# Seating a three-helix binder on a STAS/SEC14 domain

The target was a STAS/SEC14 domain-containing protein from Desulfobulbales, perhaps one domain of a longer chain. The binder was a minibinder of 88 residues, with three helices joined by loops. Every structure and every outcome here was computed; nobody measured binding.

Target: MDVRFDIDKEHKIITGVVSGALHRDVLLNMLAQLRIISSNNTGYNLLFDLRQTSLKSSQMHMYQVIDVLSSIVDLKEQLGDKIAHVAPDSEDRVEHALKIGALANIRGLNYEVFTDRDLAWKWLRE

Starting design: EDEDDLDEALEELKEAFRAFRDEFRDYPDFEDFWELLKEEEHLFEKLFRKNRGSEGSRRIRRALRLFQLALTDIYQELKELFEEEDDD

Computed backbone of the complex, before any changes:
């Protein structure tokens, strides 16, 4: 249940690495930290690495994703053009991530889902 | 033919949004969710009209399906959440 940020100033990428069970409070705390980090590192693309997380049916509901996405939209002017979501490589986690991506894309976010972090990193550098 | 299927899907989505609102409009904090979802419906309708009969139509069909699946999850989750309030 940890969130760690890494900042790559060479490529202008902020990476959030999450591990453990996904809880709404952890994600909201991560977004509060992201607001500060992105205000000090404006125009950086985002990578969310969720490969070491678990998602249990009662811990993170899709309607709570709406609040998370709204918070990211509020930061849009301090962020780069691209957001990568790296999901665990399983059918149910990829499907869940694709639903999040659709909700994000409708809000005007350039949000893409990957299962390979190296491919996500390459896409963010384009 | 494909455009008729997309028109039917769009109308079904609009009906789902109306039913969604009617079901939950009295619950606390629902108005914030509704405002976000309402803007997304409007954006979809504009994109749909501008991309008819093209490769854009196929991309919109895929996005619409994913969006409908996400809305179905949200609907079921809210129904379960708010039905527990009635028991307590």

The starting design was crowded with glutamate and aspartate, with leucines and phenylalanines spaced between them. The model could not settle on how it sat against the target, so no contact could be trusted at the outset. That starting design was our first reference. Each candidate changed the current reference, and replaced it only if its predicted binding was better.

## E40K+L66W+L81D

The first candidate changed one residue on the binder's helix 2, E40, and two on helix 3, L66 and L81. None had a dependable contact to lose. For E40K+L66W+L81D, predicted binding deteriorated versus the reference, which stayed in place. The new side chains had no reliable placement either. A plausible reason is that L81D put a charge where a greasy residue had been, but the three mutations were never separated.

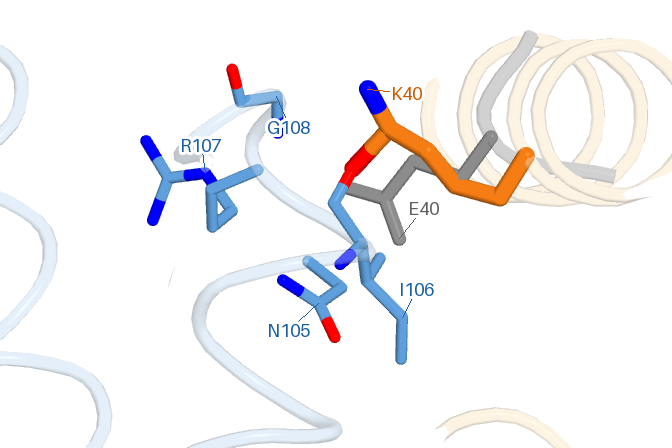
Close-up of E40K near target residues N105, I106, R107 and G108, with the old side chain gray, the new one orange and the target's residues blue. Each close-up shows one of several predicted models, with close polar atoms joined by dashes; the text counts only contacts that most of the models share.

## E40L+I74V+L78F

Position 40 came up again, now as leucine, alongside I74V and L78F on helix 3. The old contacts were still unknown. Scored: E40L+I74V+L78F. Verdict: a predicted loss, so the reference stood. All three new residues were hydrophobic, so lost greasiness is not an obvious explanation. With no trustworthy pose, the contacts could not supply another.

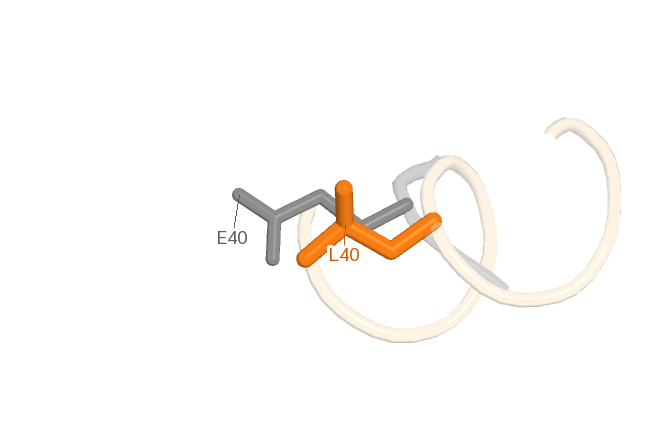
Close-up of E40L, with no target residue close enough to be drawn.

## L66A+E77D

Both mutations sat on helix 3. L66A removed most of a hydrophobic side chain, while E77D shortened an acid and kept its charge. Neither old residue had a firm contact. In simulations of the complex, the L66A+E77D variant was predicted to bind about as favorably as the reference, and it was not carried forward. The retained charge at 77 may have helped, but the pose was too uncertain to show it.

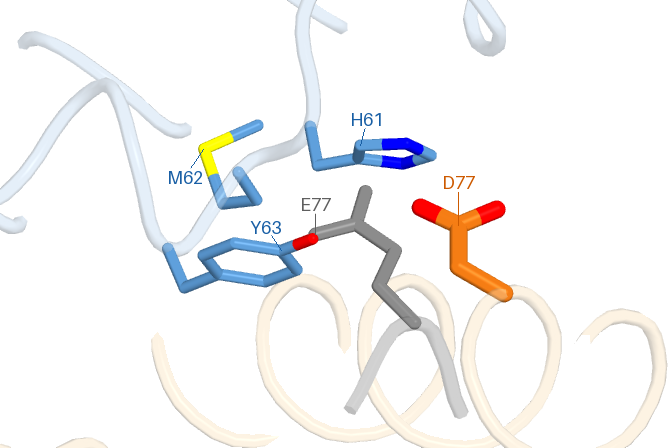
Close-up of E77D near target residues H61, M62 and Y63.

## A70S+L81Q

Here a small alanine became a small polar serine, and L81 became glutamine, both on helix 3. The old contacts were again unresolved. According to the prediction, A70S+L81Q made the binder worse at holding the target, and the reference was kept. The new contacts were no clearer. Both mutations added polarity, which may have cost helix 3 some hydrophobic character, though we could not say which mattered.

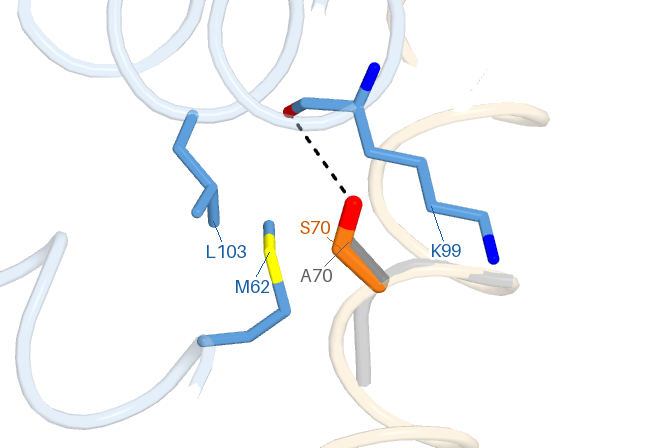
Close-up of A70S near target residues M62, K99 and L103.

## L43E+T72A

This candidate exchanged L43 on helix 2 for glutamate and T72 on helix 3 for alanine. Neither starting residue had a dependable contact. For L43E+T72A, predicted binding improved over the reference, and both mutations were carried forward. E43 now rested against the target's I106, while A72 made no steady contact. One glutamate beside an isoleucine hardly explains the gain, and neither mutation was isolated.

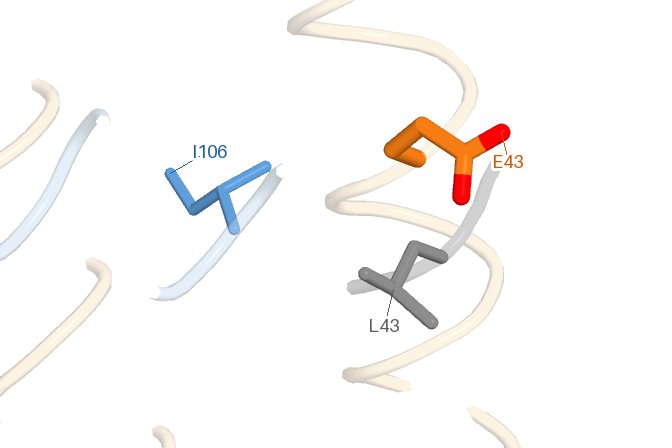
Close-up of L43E near target residue I106.

## F44R+F67V

With contacts now available, we could look at two aromatic residues. F44 on helix 2 lay against the target's I106, and F67 on helix 3 lay against L103 and I106. The candidate made them arginine and valine. Scored: F44R+F67V. Verdict: a large predicted loss, with the reference unchanged. Neither new side chain had a reliable contact. The likely reason is that the pair traded two broad hydrophobic surfaces for a charge and a smaller residue.

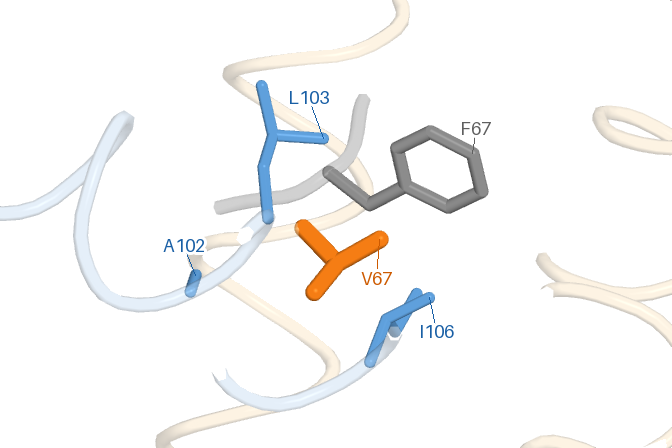
Close-up of F67V near target residues A102, L103 and I106.

## L36R+E43A+E77M

Three contacts were at stake. On helix 2, L36 touched the target's I66 and E43 touched I106. On helix 3, E77 lay against H61, M62 and Y63, and its side chain hydrogen-bonded to the backbone of M62 and Y63. In simulations of the complex, the L36R+E43A+E77M variant was predicted to bind far less favorably than the reference, which stayed. No dependable contact remained at the three positions. Methionine cannot replace glutamate's charged hydrogen-bonding group, which may be part of the cost, but the blame is shared.

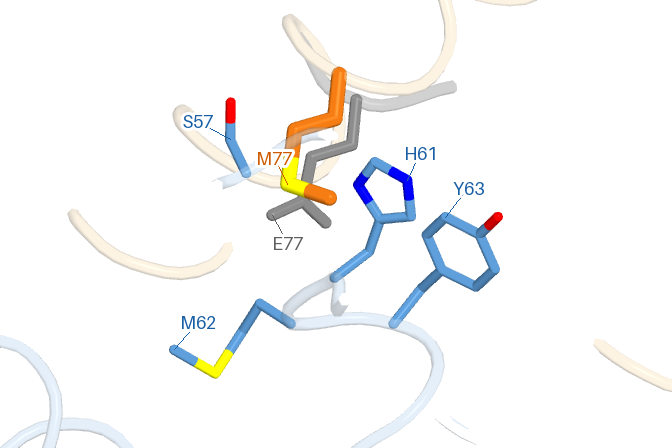
Close-up of E77M near target residues S57, H61, M62 and Y63.

## A63I+L66Y

Both mutations enlarged side chains on helix 3. A63 had made no steady contact, while L66 lay against the target's L98 and A102. According to the prediction, A63I+L66Y made the binder far better at holding the target, and both mutations joined the reference. I63 now reached A102 and I106, and Y66 covered L98 and K99. Elsewhere, E39 met R107 and A70 met M62. Added hydrophobic size probably filled space along the target's helix, but the two changes arrived together.

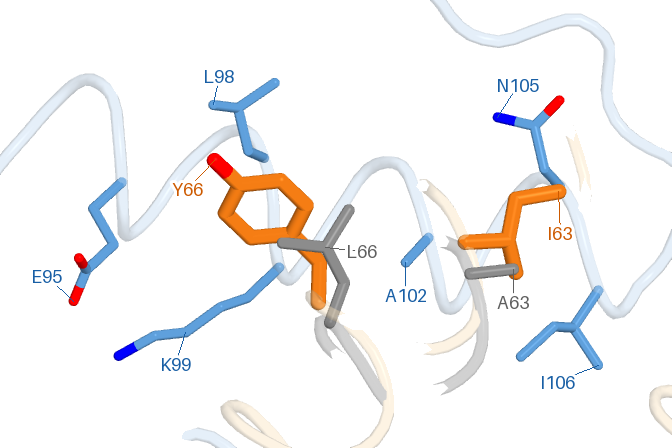
Close-up of L66Y and A63I near target residues E95, L98, K99, A102, N105 and I106.

## L36N+D87K

L36 on helix 2 touched the target's I66. D87, in the loop near the binder's end, touched nothing steadily. For L36N+D87K, predicted binding held about steady versus the reference, and neither mutation was kept. N36 still lay against I66 and added a hydrogen bond to D67, while K87 remained out of contact. Asparagine is polar but has no charge, which may be why it was tolerated beside D67.

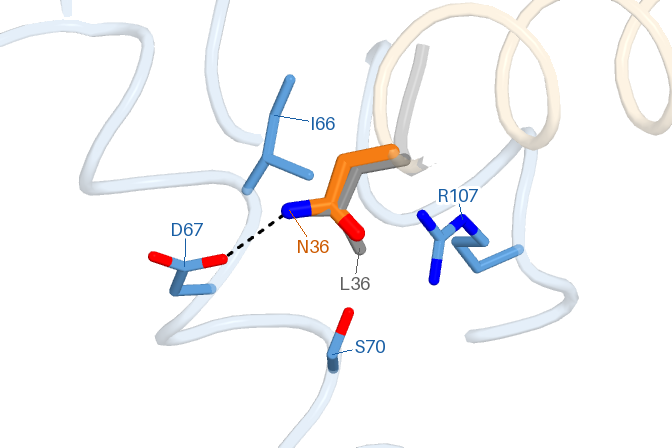
Close-up of L36N near target residues I66, D67, S70 and R107.

## F33P+L36N+E40L

L36N returned with two more helix 2 mutations. F33 lay against the target's Y63 and L36 against I66. E40 touched L103, I106 and R107, with a salt bridge to R107. Scored: F33P+L36N+E40L. Verdict: a predicted gain, and all three were carried forward.

P33 lost its contact with Y63, and N36 kept I66. L40 gave up the salt bridge and I106, kept L103 and R107, and gained I66. E39 also let go of R107. Leucine may suit the hydrophobic I66 and L103 better than glutamate did. Still, F33P came along with it, and E40L had been part of a losing combination earlier.

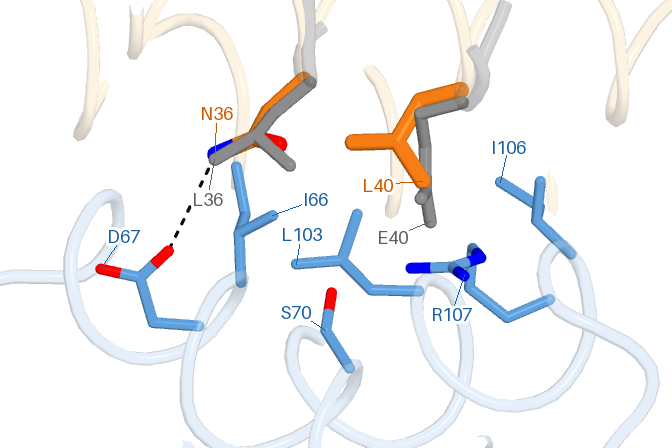
Close-up of E40L and L36N near target residues I66, D67, S70, L103, I106 and R107.

## D32E+L37I

Neither of these helix 2 residues had a steady contact with the target. D32E lengthened an acid by one carbon, and L37I changed the shape of a hydrophobic side chain. In simulations of the complex, the D32E+L37I variant was predicted to bind less favorably than the reference, which stayed. I37 still touched nothing, but E32 now lay close to the target's D67. Repulsion between the two negative charges is a reasonable suspect.

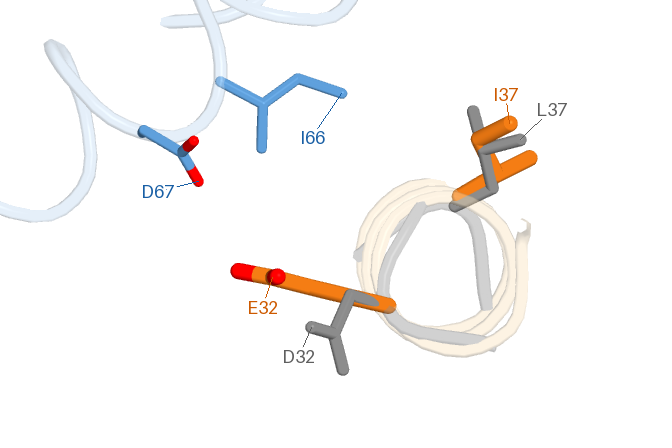
Close-up of D32E and L37I near target residues I66 and D67.

## F44V+L47W

F44 and L47, both on helix 2, each rested against the target's I106. The candidate made the first smaller and the second larger. According to the prediction, F44V+L47W made the binder worse at holding the target, and the reference stood. V44 and W47 both still touched I106. R59 gained a salt bridge with E112 and I74 reached I66, but L40 lost L103 and L69 lost K99. The altered sizes may have disturbed the fit around I106.

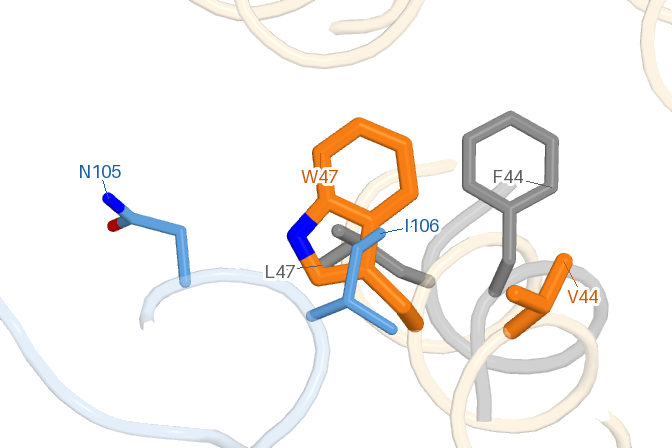
Close-up of L47W and F44V near target residues N105 and I106.

## D2V+E31R

D2 on helix 1 and E31 on helix 2 were both without steady target contacts. The mutations removed one negative charge and reversed another. For D2V+E31R, predicted binding held about steady versus the reference, and neither was carried forward. V2 and R31 stayed out of contact too. Their distance from the interface probably explains the small effect.

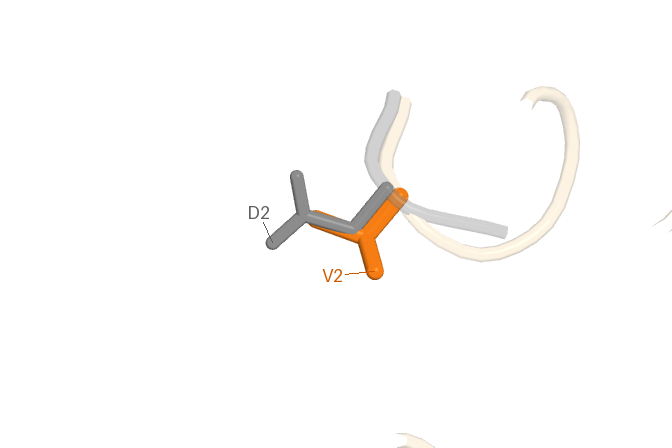
Close-up of D2V, with no target residue close enough to be drawn.

## I74L+D86E

On helix 3, I74 lay against the target's M62 and Y63, while D86 touched nothing steadily. Scored: I74L+D86E. Verdict: a predicted loss, and the reference was kept. L74 held Y63 but lost M62. Nearby, D73 also lost M62 and L78 lost Y63, while E86 stayed out of contact. Leucine is as greasy as isoleucine, so its different shape is the likelier problem.

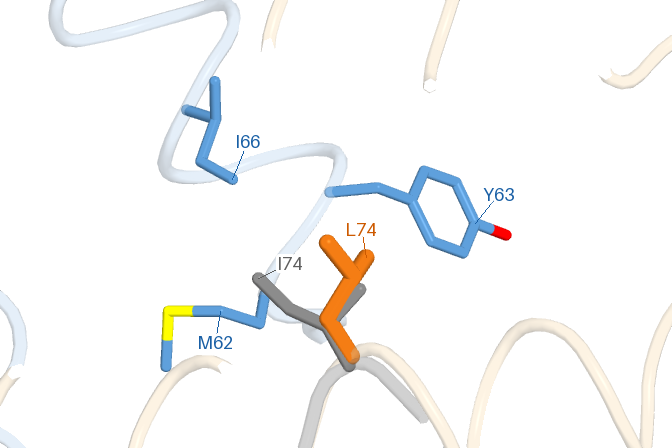
Close-up of I74L near target residues M62, Y63 and I66.

## F30L+G53D+I74A

Position 74 was now cut down to alanine, along with F30L on helix 2 and G53D in a loop. I74 touched the target's M62 and Y63; F30 and G53 had no steady contact. In simulations of the complex, the F30L+G53D+I74A variant was predicted to bind far less favorably than the reference, which remained. A74 reached only Y63, and the other two still touched nothing. Lost hydrophobic size at 74 probably contributed, though the other mutations could have hurt the binder without touching the target.

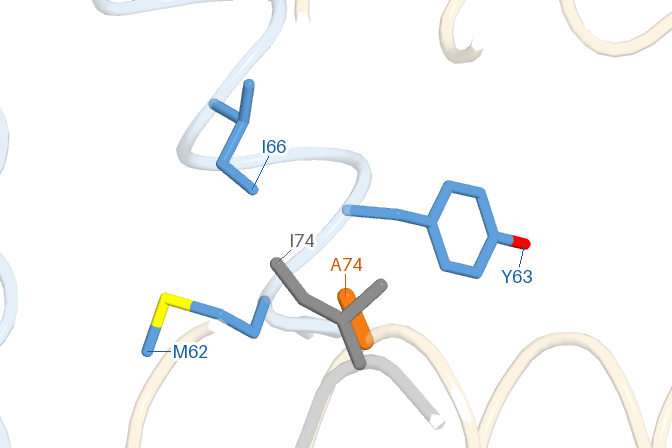
Close-up of I74A near target residues M62, Y63 and I66.

## E43Q+Y66L

E43 on helix 2 touched the target's I106 and made a salt bridge with R107. Y66 on helix 3 covered L98 and K99. According to the prediction, E43Q+Y66L made the binder neither clearly better nor worse at holding the target, and the reference stayed. Q43 kept I106 and exchanged the salt bridge for a hydrogen bond to R107. L66 kept L98 and traded K99 for A102. Glutamine's polarity may have been enough to satisfy R107.

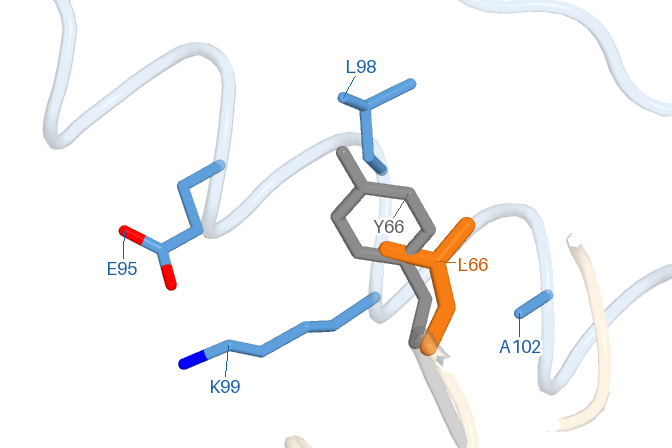
Close-up of Y66L near target residues E95, L98, K99 and A102.

## N36L+E43L

This candidate restored leucine at 36, where N36 touched the target's I66. It also restored leucine at 43, where E43 met I106 and paired with R107. For N36L+E43L, predicted binding deteriorated versus the reference, which was retained. L36 still met I66. L43 touched R107 but lost I106 and the salt bridge, and L40 lost L103. Leucine cannot answer R107's charge, a likely part of the cost.

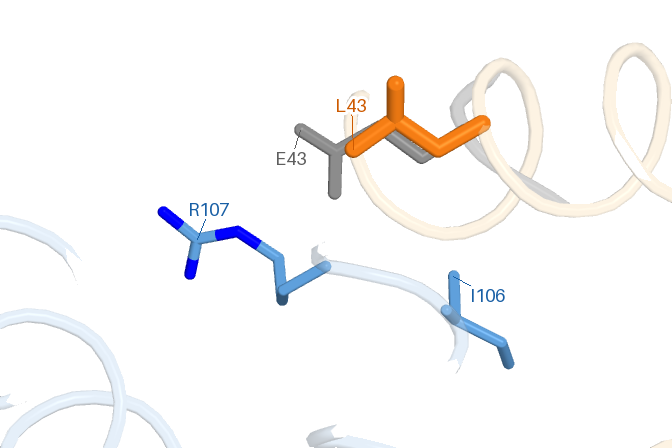
Close-up of E43L near target residues I106 and R107.

## D5E+F44Y+L47M

The pair facing the target's I106 was changed again, to F44Y and L47M, with D5E on helix 1, away from the target. Scored: D5E+F44Y+L47M. Verdict: a large predicted loss, with no change of reference. Y44 kept I106, but M47 only grazed N105 and I106. R59 gained its salt bridge with E112, L40 lost L103, and E5 touched nothing. The weakened contact at 47 may have mattered most, though F44Y was not tested apart from it.

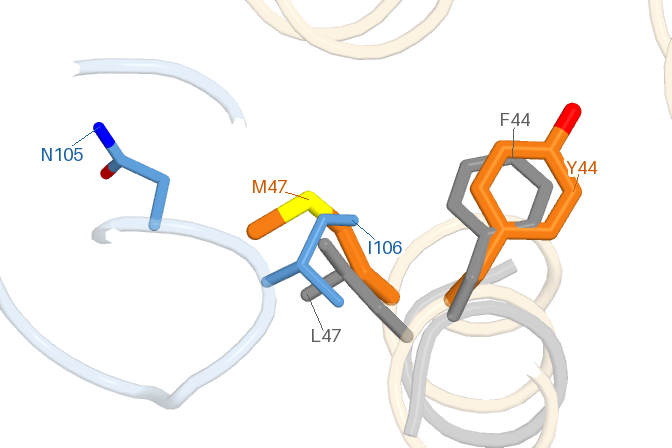
Close-up of L47M and F44Y near target residues N105 and I106.

## L37Y+L40I+Y66M

On helix 2, L37 had no steady contact, while L40 touched the target's I66, L103 and R107. On helix 3, Y66 covered L98 and K99. In simulations of the complex, the L37Y+L40I+Y66M variant was predicted to bind less favorably than the reference, which stayed.

Y37 touched nothing, and M66 kept both of its partners. I40 held R107 and gained I106 but lost I66 and L103. N36 also lost I66, and E43 and L47 slipped from I106 to G108 and N105. R59 again paired with E112. Isoleucine's different shape at 40 may have unsettled helix 2.

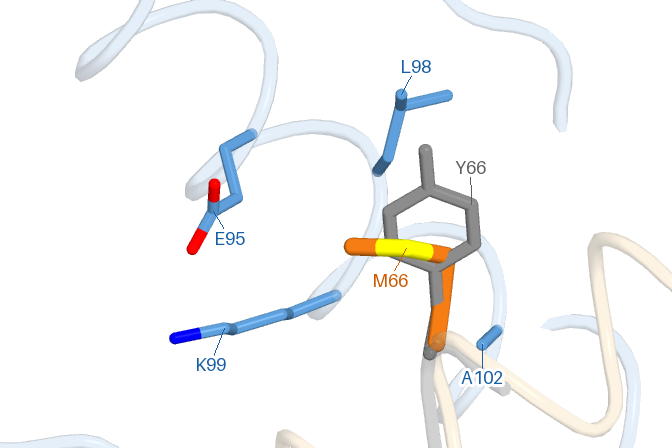
Close-up of Y66M near target residues E95, L98, K99 and A102.

## The design that remained

The best design overall was the one formed by F33P+L36N+E40L on top of the earlier gains. It was predicted to bind far better than the starting design, with a confidently modelled interface.

Final design: EDEDDLDEALEELKEAFRAFRDEFRDYPDFEDPWENLKELEHEFEKLFRKNRGSEGSRRIRRILRYFQLALADIYQELKELFEEEDDD

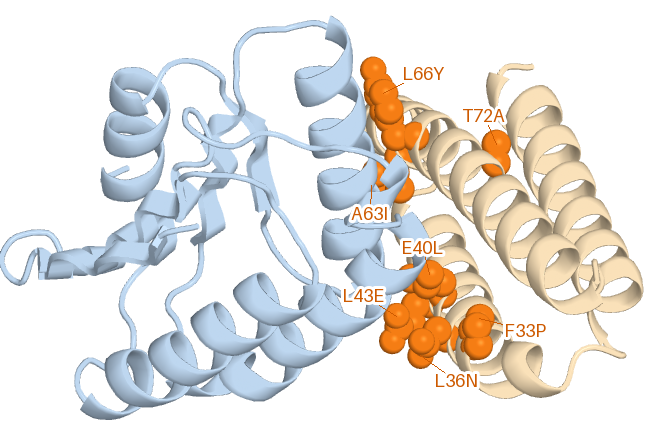
The whole final complex, with the target pale blue, the binder pale orange and the side chains that differ from the start shown as orange spheres.

## What this target wants from a binder

The predictions favor two binder helices gripping a mostly hydrophobic surface with a few charges at its edges. On helix 2, L40, F44 and L47 cover the target's I66, L103 and I106. Arginine, valine and tyrosine at 44, and tryptophan and methionine at 47, all appeared in losing combinations, so phenylalanine and leucine are the safer choices there. Leucine at 40 looks preferable to isoleucine, though that comparison was also mixed with other changes.

Position 43 wants a polar group that can answer the target's R107. Glutamate and glutamine both served, while alanine and leucine came with losses. Position 36 has more freedom: asparagine and leucine both reach I66, but arginine belonged to a badly losing combination.

On helix 3, I63 and F67 supply hydrophobic size against I106. Position 66 accepts tyrosine or leucine over L98. Isoleucine at 74 suits M62 and Y63; valine, leucine and alanine all coincided with losses. E77 should probably stay acidic, since its side chain hydrogen-bonds to the backbone of M62 and Y63. D73 pairs with K99, a contact worth preserving although it was never tested.

Avoid pushing more negative charge toward the target's D67, and don't count on one new salt bridge to rescue a disturbed core: R59 found E112 in three candidates, and all three were predicted to bind worse. Most mutations were tested in company, so these remain preferences of the model, waiting for cleaner single changes and for experiment.